# An antibody Fv against the cyclin-dependent kinases regulatory subunit

The target, a eukaryotic cyclin-dependent kinases regulatory subunit: MSQIQYSEKYFDDVYEYRHVKLPPEIAKLLPKNRLLTENEWRALGVQQSRGWVHYAIHRPEPHIMLFRRQLSSQQINQQHQTLGHAQQVQAAPSQPVN

The starting heavy and light variable domains: VH: DVQLQESGPSLVKPSQTLSLTCSVTGDSITSGDWSWIRKFPGNRLEYMGYVDESGGTKYNPSLKSRISITRDTSKNQYYLDLNSVTTEDTATYYCANGDLEYWGQGTLVTVSA VL: DIVLTQSPATLSVTPGNSVSLSCRASQSVSIVLHWYQQKSHESPRLLIKAILLKESGIPSRFSGSGSGTDFTLSINSVETEDFGMYFCQQTLDDNSTFGGGTKLEIK

Co-folded model of the target and the binder:
Amino acid sequence: MSQIQYSEKYFDDVYEYRHVKLPPEIAKLLPKNRLLTENEWRALGVQQSRGWVHYAIHRPEPHIMLFRRQLSSQQINQQHQTLGHAQQVQAAPSQPVN
Amino acid sequence: DVQLQESGPSLVKPSQTLSLTCSVTGDSITSGDWSWIRKFPGNRLEYMGYVDESGGTKYNPSLKSRISITRDTSKNQYYLDLNSVTTEDTATYYCANGDLEYWGQGTLVTVSA
Amino acid sequence: DIVLTQSPATLSVTPGNSVSLSCRASQSVSIVLHWYQQKSHESPRLLIKAILLKESGIPSRFSGSGSGTDFTLSINSVETEDFGMYFCQQTLDDNSTFGGGTKLEIK
């Protein structure tokens, strides 16, 4: 039984991001050219806290879902003070970030 | 393994409040959603509502005026209160996790004078 | 509310034969349609989520199909332990609903 794979998080000033790689048996359920709602991606077995949004489709590898969530006030404060080592992005990624 | 167990009275009088407890072991109730479902005589299932990982709730609109789902994270328990019951509330009550993968054994609650 | 209509209400089958159970939704429920089995004196058991994803430990004779509003649970070569109630559920929004059930019984 293949497992769903969750990337490390990456950040810009507003959002945290991650990508989630689906195994083939789950990926075949993905609607083509359509973003999934929280209820839909949870039904596929993606397990993550509330607030994550499937915001973009990576067409060459559609089985990799791109997620983002707005940073909390605490995370924004930490980013300004201590997050110099976290992976930063300049704009919302349109493909997985390694 | 996640295990759920319902407890509470098996008999409740009309107009009273039905109160049930679900005890959860094998996972923290702060890690996801936790649900109540009931099965009426005649095998009809009704989803009643859930409490989420932050303590927020969502209720079936048909029950919204009478239902309350609460929790005690220190006991790893969550609760169902259903106010102003009638004989139509006679059912087997189940607790379950948010994905309904793990269910309690169910407890029959009869509402009768 | 989204209404799920299951048919037939009762399905009599001789073990070894195959069956299909229908669940029809009053509006599209996307991929968020799930199937449960409930045997006498037991709690419901999740069989299939998201139309066709079998849960761990579910025998290969069970399969799900369908899309939009019309969904099917198939059991190839029914075994005696398969008799009981089968329910579909939609979770499109937070007000989830169940179908009325199909009773699978020995012919």
């Amino acid at each position: 039984m293949s497992q769903i794979q969750y990337s490390e998080k990456y950040f810009d000033d507003v959002y945290e991001y991650r990508h989630v790689k689906l195994p083939p048996e789950i990926a075949k359920l993905l609607p083509k050219n359509r973003l999934l709602t929280e209820n839909e991606w949870r039904a596929l077995g993606v397990q993550q806290s509330r607030g994550w949004v499937h915001y973009a489709i990576h067409r060459p590898e559609p089985h990799i879902m791109l997620f983002r969530r707005q940073l909390s006030s605490q995370q924004i404060n930490q980013q300004h003070q201590t997050l110099g080592h976290a992976q930063q992005v300049q704009a919302a990624p349109s493909q997985p970030v390694n | 393994d996640v295990q759920l167990q319902e407890s509470g009275p098996s008999l409740v009088k009309p107009s009273q409040t039905l109160s049930l407890t679900c005890s959860v072991t094998g996972d923290s109730i702060t890690s996801g959603d936790w649900s109540w479902i009931r099965k009426f005589p005649g095998n009809r299932l009704e989803y009643m509502g859930y409490v989420d990982e932050s303590g927020g709730t969502k209720y079936n609109p048909s029950l919204k005026s009478r239902i309350s789902i609460t929790r005690d994270t220190s006991k790893n328990q969550y609760y169902l209160d259903l106010n102003s019951v009638t004989t139509e509330d006679t059912a087997t009550y189940y607790c379950a996790n948010g994905d309904l993968e793990y269910w309690g054994q169910g407890t029959l609650v009869t509402v009768s004078a | 509310d989204i209404v799920l209509t299951q048919s037939p209400a009762t399905l009599s089958v001789t073990p070894g034969n195959s069956v299909s159970l229908s669940c029809r939704a009053s509006q599209s429920v996307s991929i968020v349609l799930h199937w449960y089995q409930q045997k006498s004196h037991e709690s419901p058991r999740l069989l299939i989520k998201a139309i066709l994803l079998k849960e761990s430990g579910i025998p290969s004779r069970f399969s799900g199909s369908g899309s939009g509003t019309d969904f099917t649970l198939s059991i190839n070569s029914v075994e005696t332990e398969d008799f009981g109630m089968y329910f579909c559920q939609q979770t499109l929004d937070d007000n989830s609903t169940f179908g009325g059930g199909t009773k699978l019984e020995i012919k």

Residues are numbered sequentially along each chain, not by an antibody convention. Every verdict on binding comes from a modelled interface, so structures and outcomes alike are computed, not measured.

The site spans two helical stretches and nearby loops of the target. Light-chain CDRs L1 and L2 cover its hydrophobic Ile26, Leu29, Ala43 and Leu44, while L1 and L3 form hydrogen bonds with its Arg34, Asn39 and Glu40. Heavy-chain Asp33, Tyr50, Asp52 and Glu53 gather around target Arg50. Each variant is built on and compared with the best design so far, called the template.

## The hydrophobic patch and the Arg50 loop

The predicted effect of light-chain Leu53→Val on binding is negative. Leucine lies against target Ile26, Leu29 and Leu44, whereas the variant has no reliable pose. Valine is one carbon shorter and probably cannot reach across this patch.

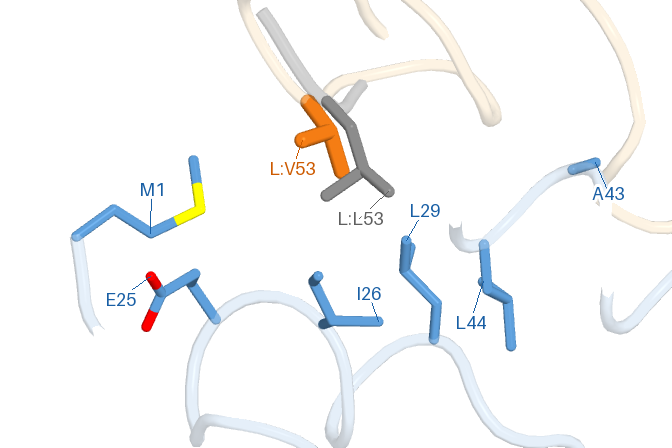
Light-chain Leu53→Val near target Ile26, Leu29 and Leu44, with the old side chain gray, the new one orange and target residues blue. These views use one predicted model apiece and draw its polar contacts as dashes; some don't hold up in repeat predictions, and the text doesn't count them.

Heavy-chain Tyr50→Phe with light-chain Ser30→Tyr/Thr91→Val is expected to leave the Fv binding less tightly. In the template, Tyr50 rests on target Arg50, Ser30 hydrogen-bonds to target Arg34 and Glu40, and the Thr91 backbone bonds to target Asn39. The variant cannot be placed with confidence, and no single mutation can be blamed.

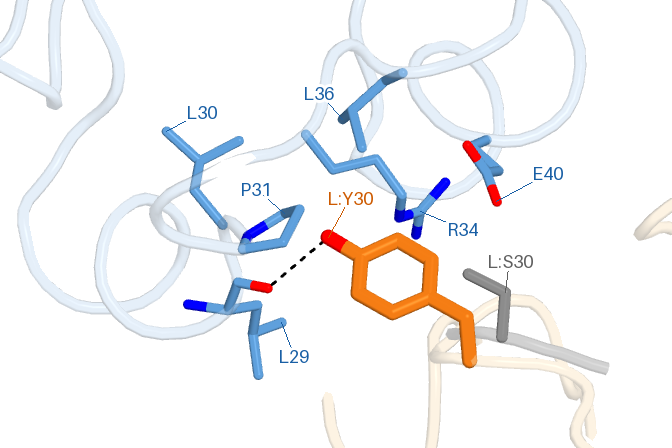
Light-chain Ser30→Tyr near target Pro31, Arg34, Leu36 and Glu40.

Predicted affinity after heavy-chain Asp52→Tyr is about unchanged. The salt bridge to target Arg50 disappears, but tyrosine still lies against the arginine. Ring contact may compensate, with heavy-chain Asp33 still available to pair with the charge. The template keeps aspartate.

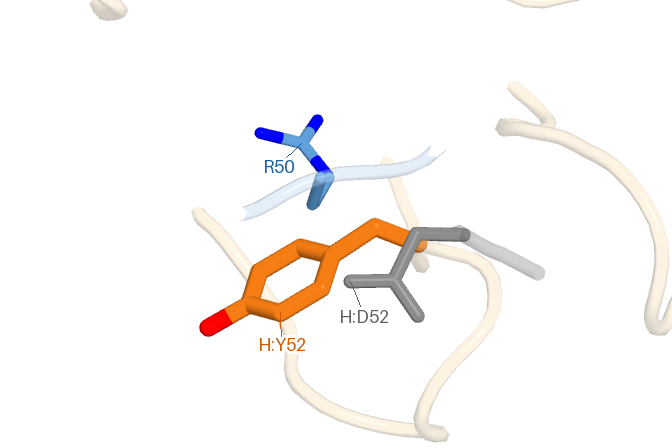
Heavy-chain Asp52→Tyr beside target Arg50.

According to the prediction, the light-chain Leu52→Phe variant binds worse than the template. Leucine touches target Leu29, and with phenylalanine the pose becomes uncertain. Both are hydrophobic, so the ring's size or shape may be the difficulty.

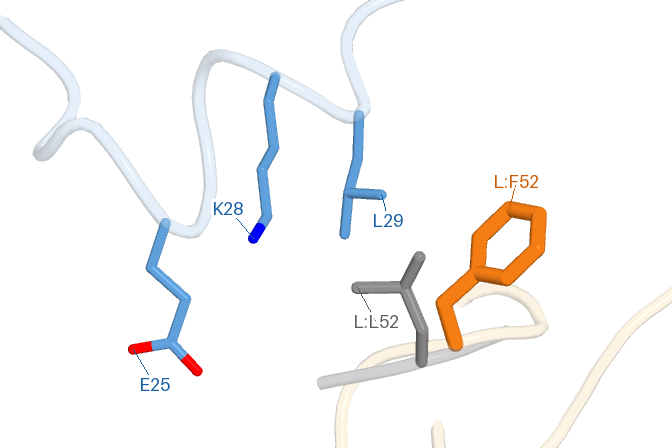
Light-chain Leu52→Phe near target Glu25, Lys28 and Leu29.

In the modelled complex, the light-chain Leu53→Ala variant is predicted to bind less favorably than the template. No dependable pose emerges, and a methyl group could hardly replace leucine's contacts with target Ile26, Leu29 and Leu44. Together with valine, this suggests that the position needs length as well as hydrophobicity.

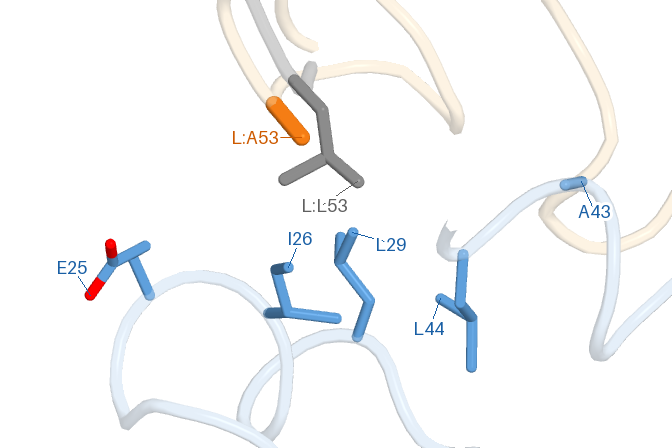
Light-chain Leu53→Ala near target Ile26, Leu29 and Leu44.

The computed effect of light-chain Ile31→Arg on binding is strongly negative. Isoleucine sits against target Leu44, while the arginine variant finds no convincing pose. Although target Glu40 is nearby, the surroundings are largely nonpolar, and burying a charge there is probably costly.

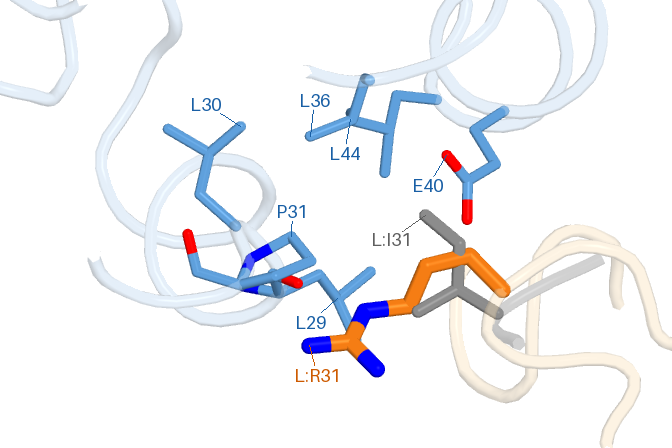
Light-chain Ile31→Arg, laid onto the template's pose, near target Leu29, Leu36, Glu40 and Leu44.

Heavy-chain Glu53→Ser/Asp99→Arg with light-chain Ile31→Arg is expected to leave binding much weaker. In the template, Glu53 touches target Ser49 and bonds to the Arg50 backbone, while Asp99 only grazes target Gln47. The pose is again unresolved. Arg31 alone incurs a large predicted loss, so little can be learned about the heavy-chain mutations.

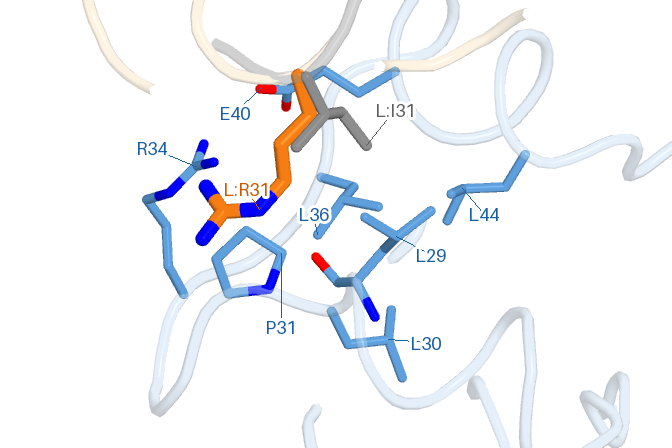
Light-chain Ile31→Arg, with this variant laid onto the template's pose, near target Pro31, Leu36, Glu40 and Leu44.

## Polar contacts and their neighbors

Predicted affinity after light-chain Thr91→Ser is improved. Both residues bond to target Asn39 through the backbone, and neighboring light-chain Leu92 now gains contact with target Glu40. Removing a methyl group may let the loop settle closer. This variant becomes the template.

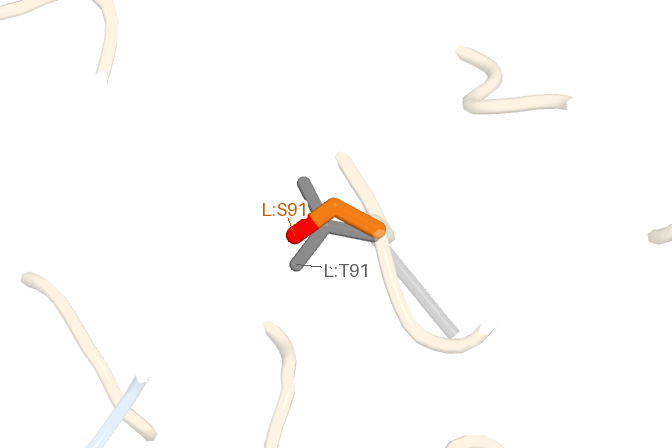
Light-chain Thr91→Ser, with no target residue close enough to be drawn.

According to the prediction, the light-chain Ser30→Gly variant binds far worse than the template. Serine hydrogen-bonds to target Arg34 and Glu40 and also rests against the latter; with glycine, no trustworthy pose remains. A hydroxyl can both donate and accept hydrogen bonds, which suits this oppositely charged pair. Glycine lacks it and may also loosen the loop.

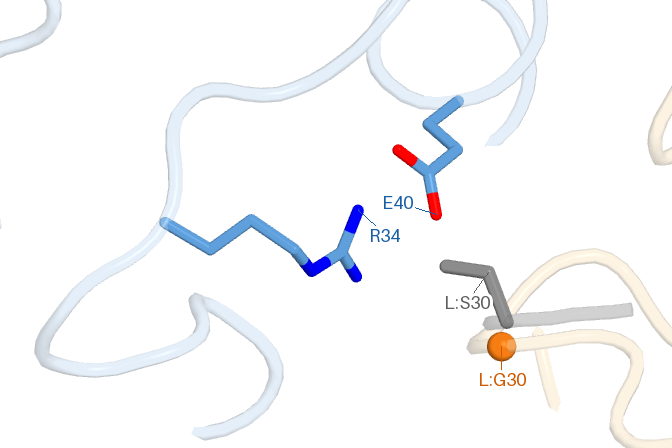
Light-chain Ser30→Gly beside target Arg34 and Glu40.

In simulations, the heavy-chain Asp52→Lys variant is predicted to bind less favorably than the template. Aspartate forms a salt bridge with target Arg50, but lysine makes no lasting contact, and heavy-chain Glu53 loses its bond to the Arg50 backbone. Since neutral tyrosine is tolerated here, repulsion between positive charges is a likelier cause than the missing salt bridge alone.

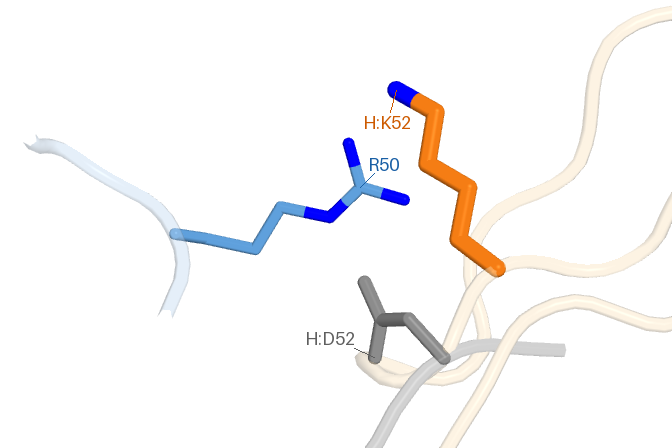
Heavy-chain Asp52→Lys beside target Arg50.

The predicted effect of heavy-chain Tyr50→Trp on binding is roughly neutral. In the current template, tyrosine both lies against target Arg50 and hydrogen-bonds to it. Tryptophan keeps only the packing, which suggests that a broad aromatic face can suffice. Tyrosine is retained.

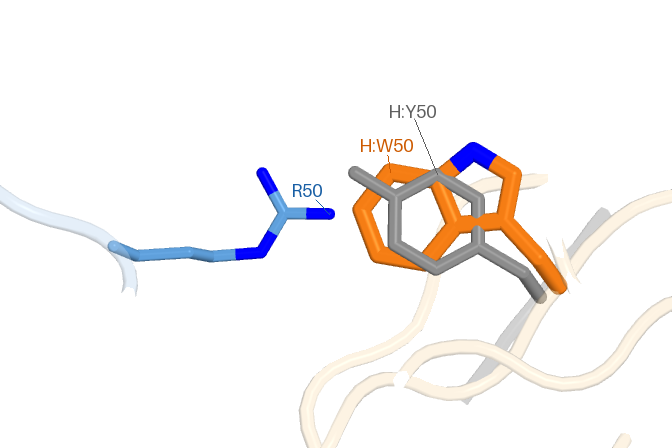
Heavy-chain Tyr50→Trp beside target Arg50.

Heavy-chain Tyr50→Trp with light-chain Ala50→Ile/Leu53→Lys is expected to leave the Fv binding far less tightly. No clear pose is found. Tryptophan is tolerated alone, so suspicion falls on the light chain: isoleucine may crowd target Ala43, which alanine touches, and lysine brings charge to the hydrophobic patch that Leu53 covers. Their contributions cannot be separated.

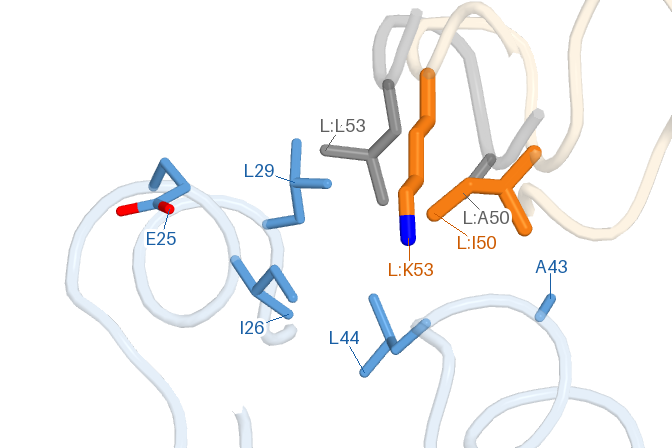
Light-chain Ala50→Ile/Leu53→Lys near target Ile26, Leu29, Ala43 and Leu44.

## Around the helix bearing Asn39 and Glu40

Predicted affinity after light-chain Leu92→Tyr is improved. Tyrosine preserves the backbone bond to target Asn39 and the contact with Glu40, and across the interface heavy-chain Glu53 gains a salt bridge to target Arg50. A ring with a polar tip may suit this polar surface better than leucine, although the unchanged local contacts do not establish that. Tyr92 joins the template.

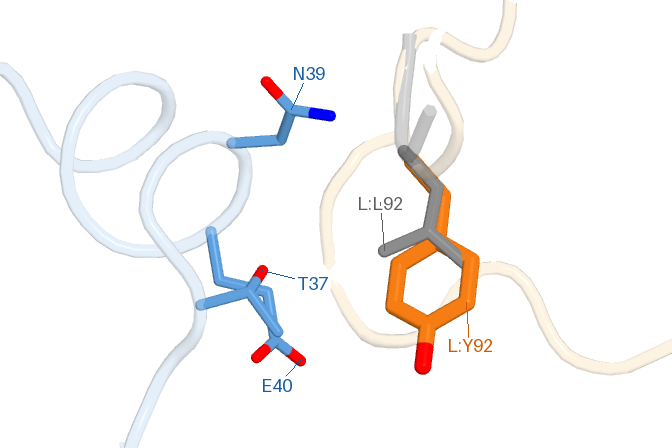
Light-chain Leu92→Tyr near target Thr37, Asn39 and Glu40.

According to the prediction, the light-chain Ile31→Phe/Val32→Thr/Asp93→Thr variant binds better than the template. Where isoleucine reaches only target Leu44, phenylalanine also covers Leu36 and Glu40. Thr32 keeps valine's contacts with target Glu40 and Ala43, and position 93 still only brushes target Asn39. The heavy-chain Glu53 salt bridge and the contact of light-chain Ala50 with target Ala43 are lost.

Broader packing by Phe31 is a plausible explanation, as is the removal of a negative charge near an acidic helix, but no mutation is tested alone. All three pass into the template.

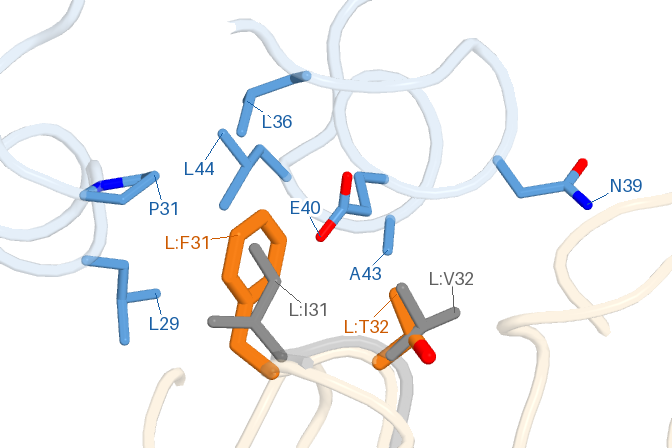
Light-chain Ile31→Phe/Val32→Thr near target Leu36, Glu40, Ala43 and Leu44.

In simulations, the light-chain Ser30→Thr variant is predicted to bind about as favorably as the template. Threonine keeps the hydrogen bond to target Glu40 but not the one to Arg34, and neither it nor light-chain Tyr92 now packs against Glu40. Set beside glycine, this suggests that a small side chain bonding to Glu40 is what matters most. Serine stays.

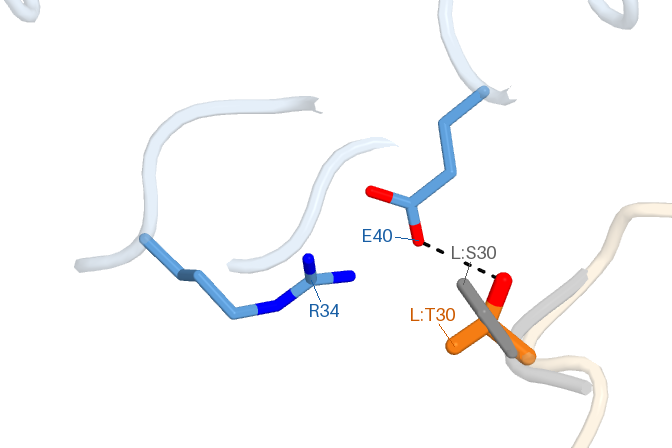
Light-chain Ser30→Thr beside target Arg34 and Glu40.

The predicted effect of heavy-chain Asp33→Glu with light-chain Leu52→Arg/Ser91→Val on binding is negative. Glu33 preserves the salt bridge to target Arg50, although heavy-chain Asp52 no longer packs against that arginine. Light-chain Arg52 retains target Leu29 but loses Lys28, which leucine touches in this template, perhaps because like charges repel. Val91, like Ser91 by this stage, only skims target Asn39 and Ala43. Any of the three could contribute.

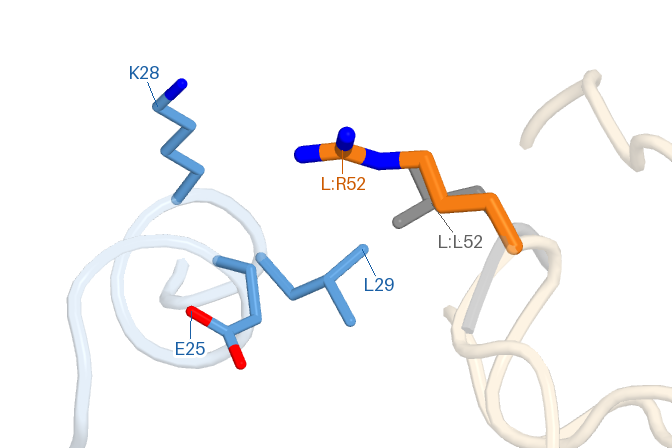
Light-chain Leu52→Arg near target Glu25, Lys28 and Leu29.

Light-chain Leu33→Val is expected to leave the Fv binding about as tightly as before. Neither residue makes sustained contact with the target, which probably explains the indifference. The template keeps leucine.

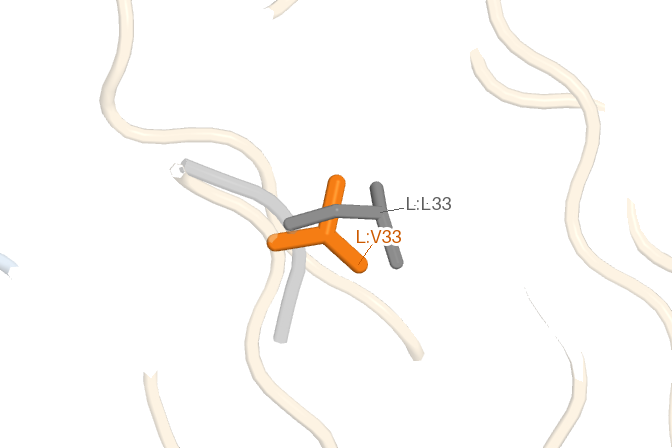
Light-chain Leu33→Val, with no target residue close enough to be drawn.

## What the target asks of a binder

The best design carries light-chain Ile31→Phe/Val32→Thr/Thr91→Ser/Leu92→Tyr/Asp93→Thr and an unchanged heavy chain. Its interface is modelled with confidence, and it is predicted to bind far better than the starting Fv.

Its sequences: VH: DVQLQESGPSLVKPSQTLSLTCSVTGDSITSGDWSWIRKFPGNRLEYMGYVDESGGTKYNPSLKSRISITRDTSKNQYYLDLNSVTTEDTATYYCANGDLEYWGQGTLVTVSA VL: DIVLTQSPATLSVTPGNSVSLSCRASQSVSFTLHWYQQKSHESPRLLIKAILLKESGIPSRFSGSGSGTDFTLSINSVETEDFGMYFCQQSYTDNSTFGGGTKLEIK

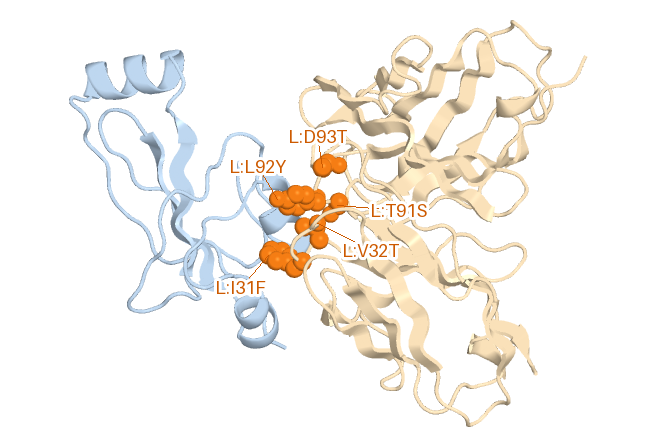
The whole final complex, with the target pale blue, the binder pale orange and side chains that differ from the start as orange spheres.

Over the target's hydrophobic patch, the predictions favor leucine at light-chain positions 52 and 53, against target Ile26, Lys28 and Leu29. They also favor a large nonpolar residue at light-chain 31, where phenylalanine, introduced with two threonines, spans target Leu36, Glu40 and Leu44.

Near target Asn39 and Glu40, they favor a small hydroxyl side chain at light-chain 30, serine over threonine at 91, and tyrosine over leucine at 92. Light-chain Thr32, His34 and Asp94 add further contacts along this helix. Around target Arg50, the modelled preference is for acidic and aromatic heavy-chain partners: Asp33 and Glu53 are retained, position 50 accepts tyrosine or tryptophan, and position 52 accepts aspartate or tyrosine.

The predictions argue against positive charge at light-chain 31 or heavy-chain 52, and against shortening light-chain Leu53, placing phenylalanine at light-chain 52 or removing the side chain of light-chain Ser30.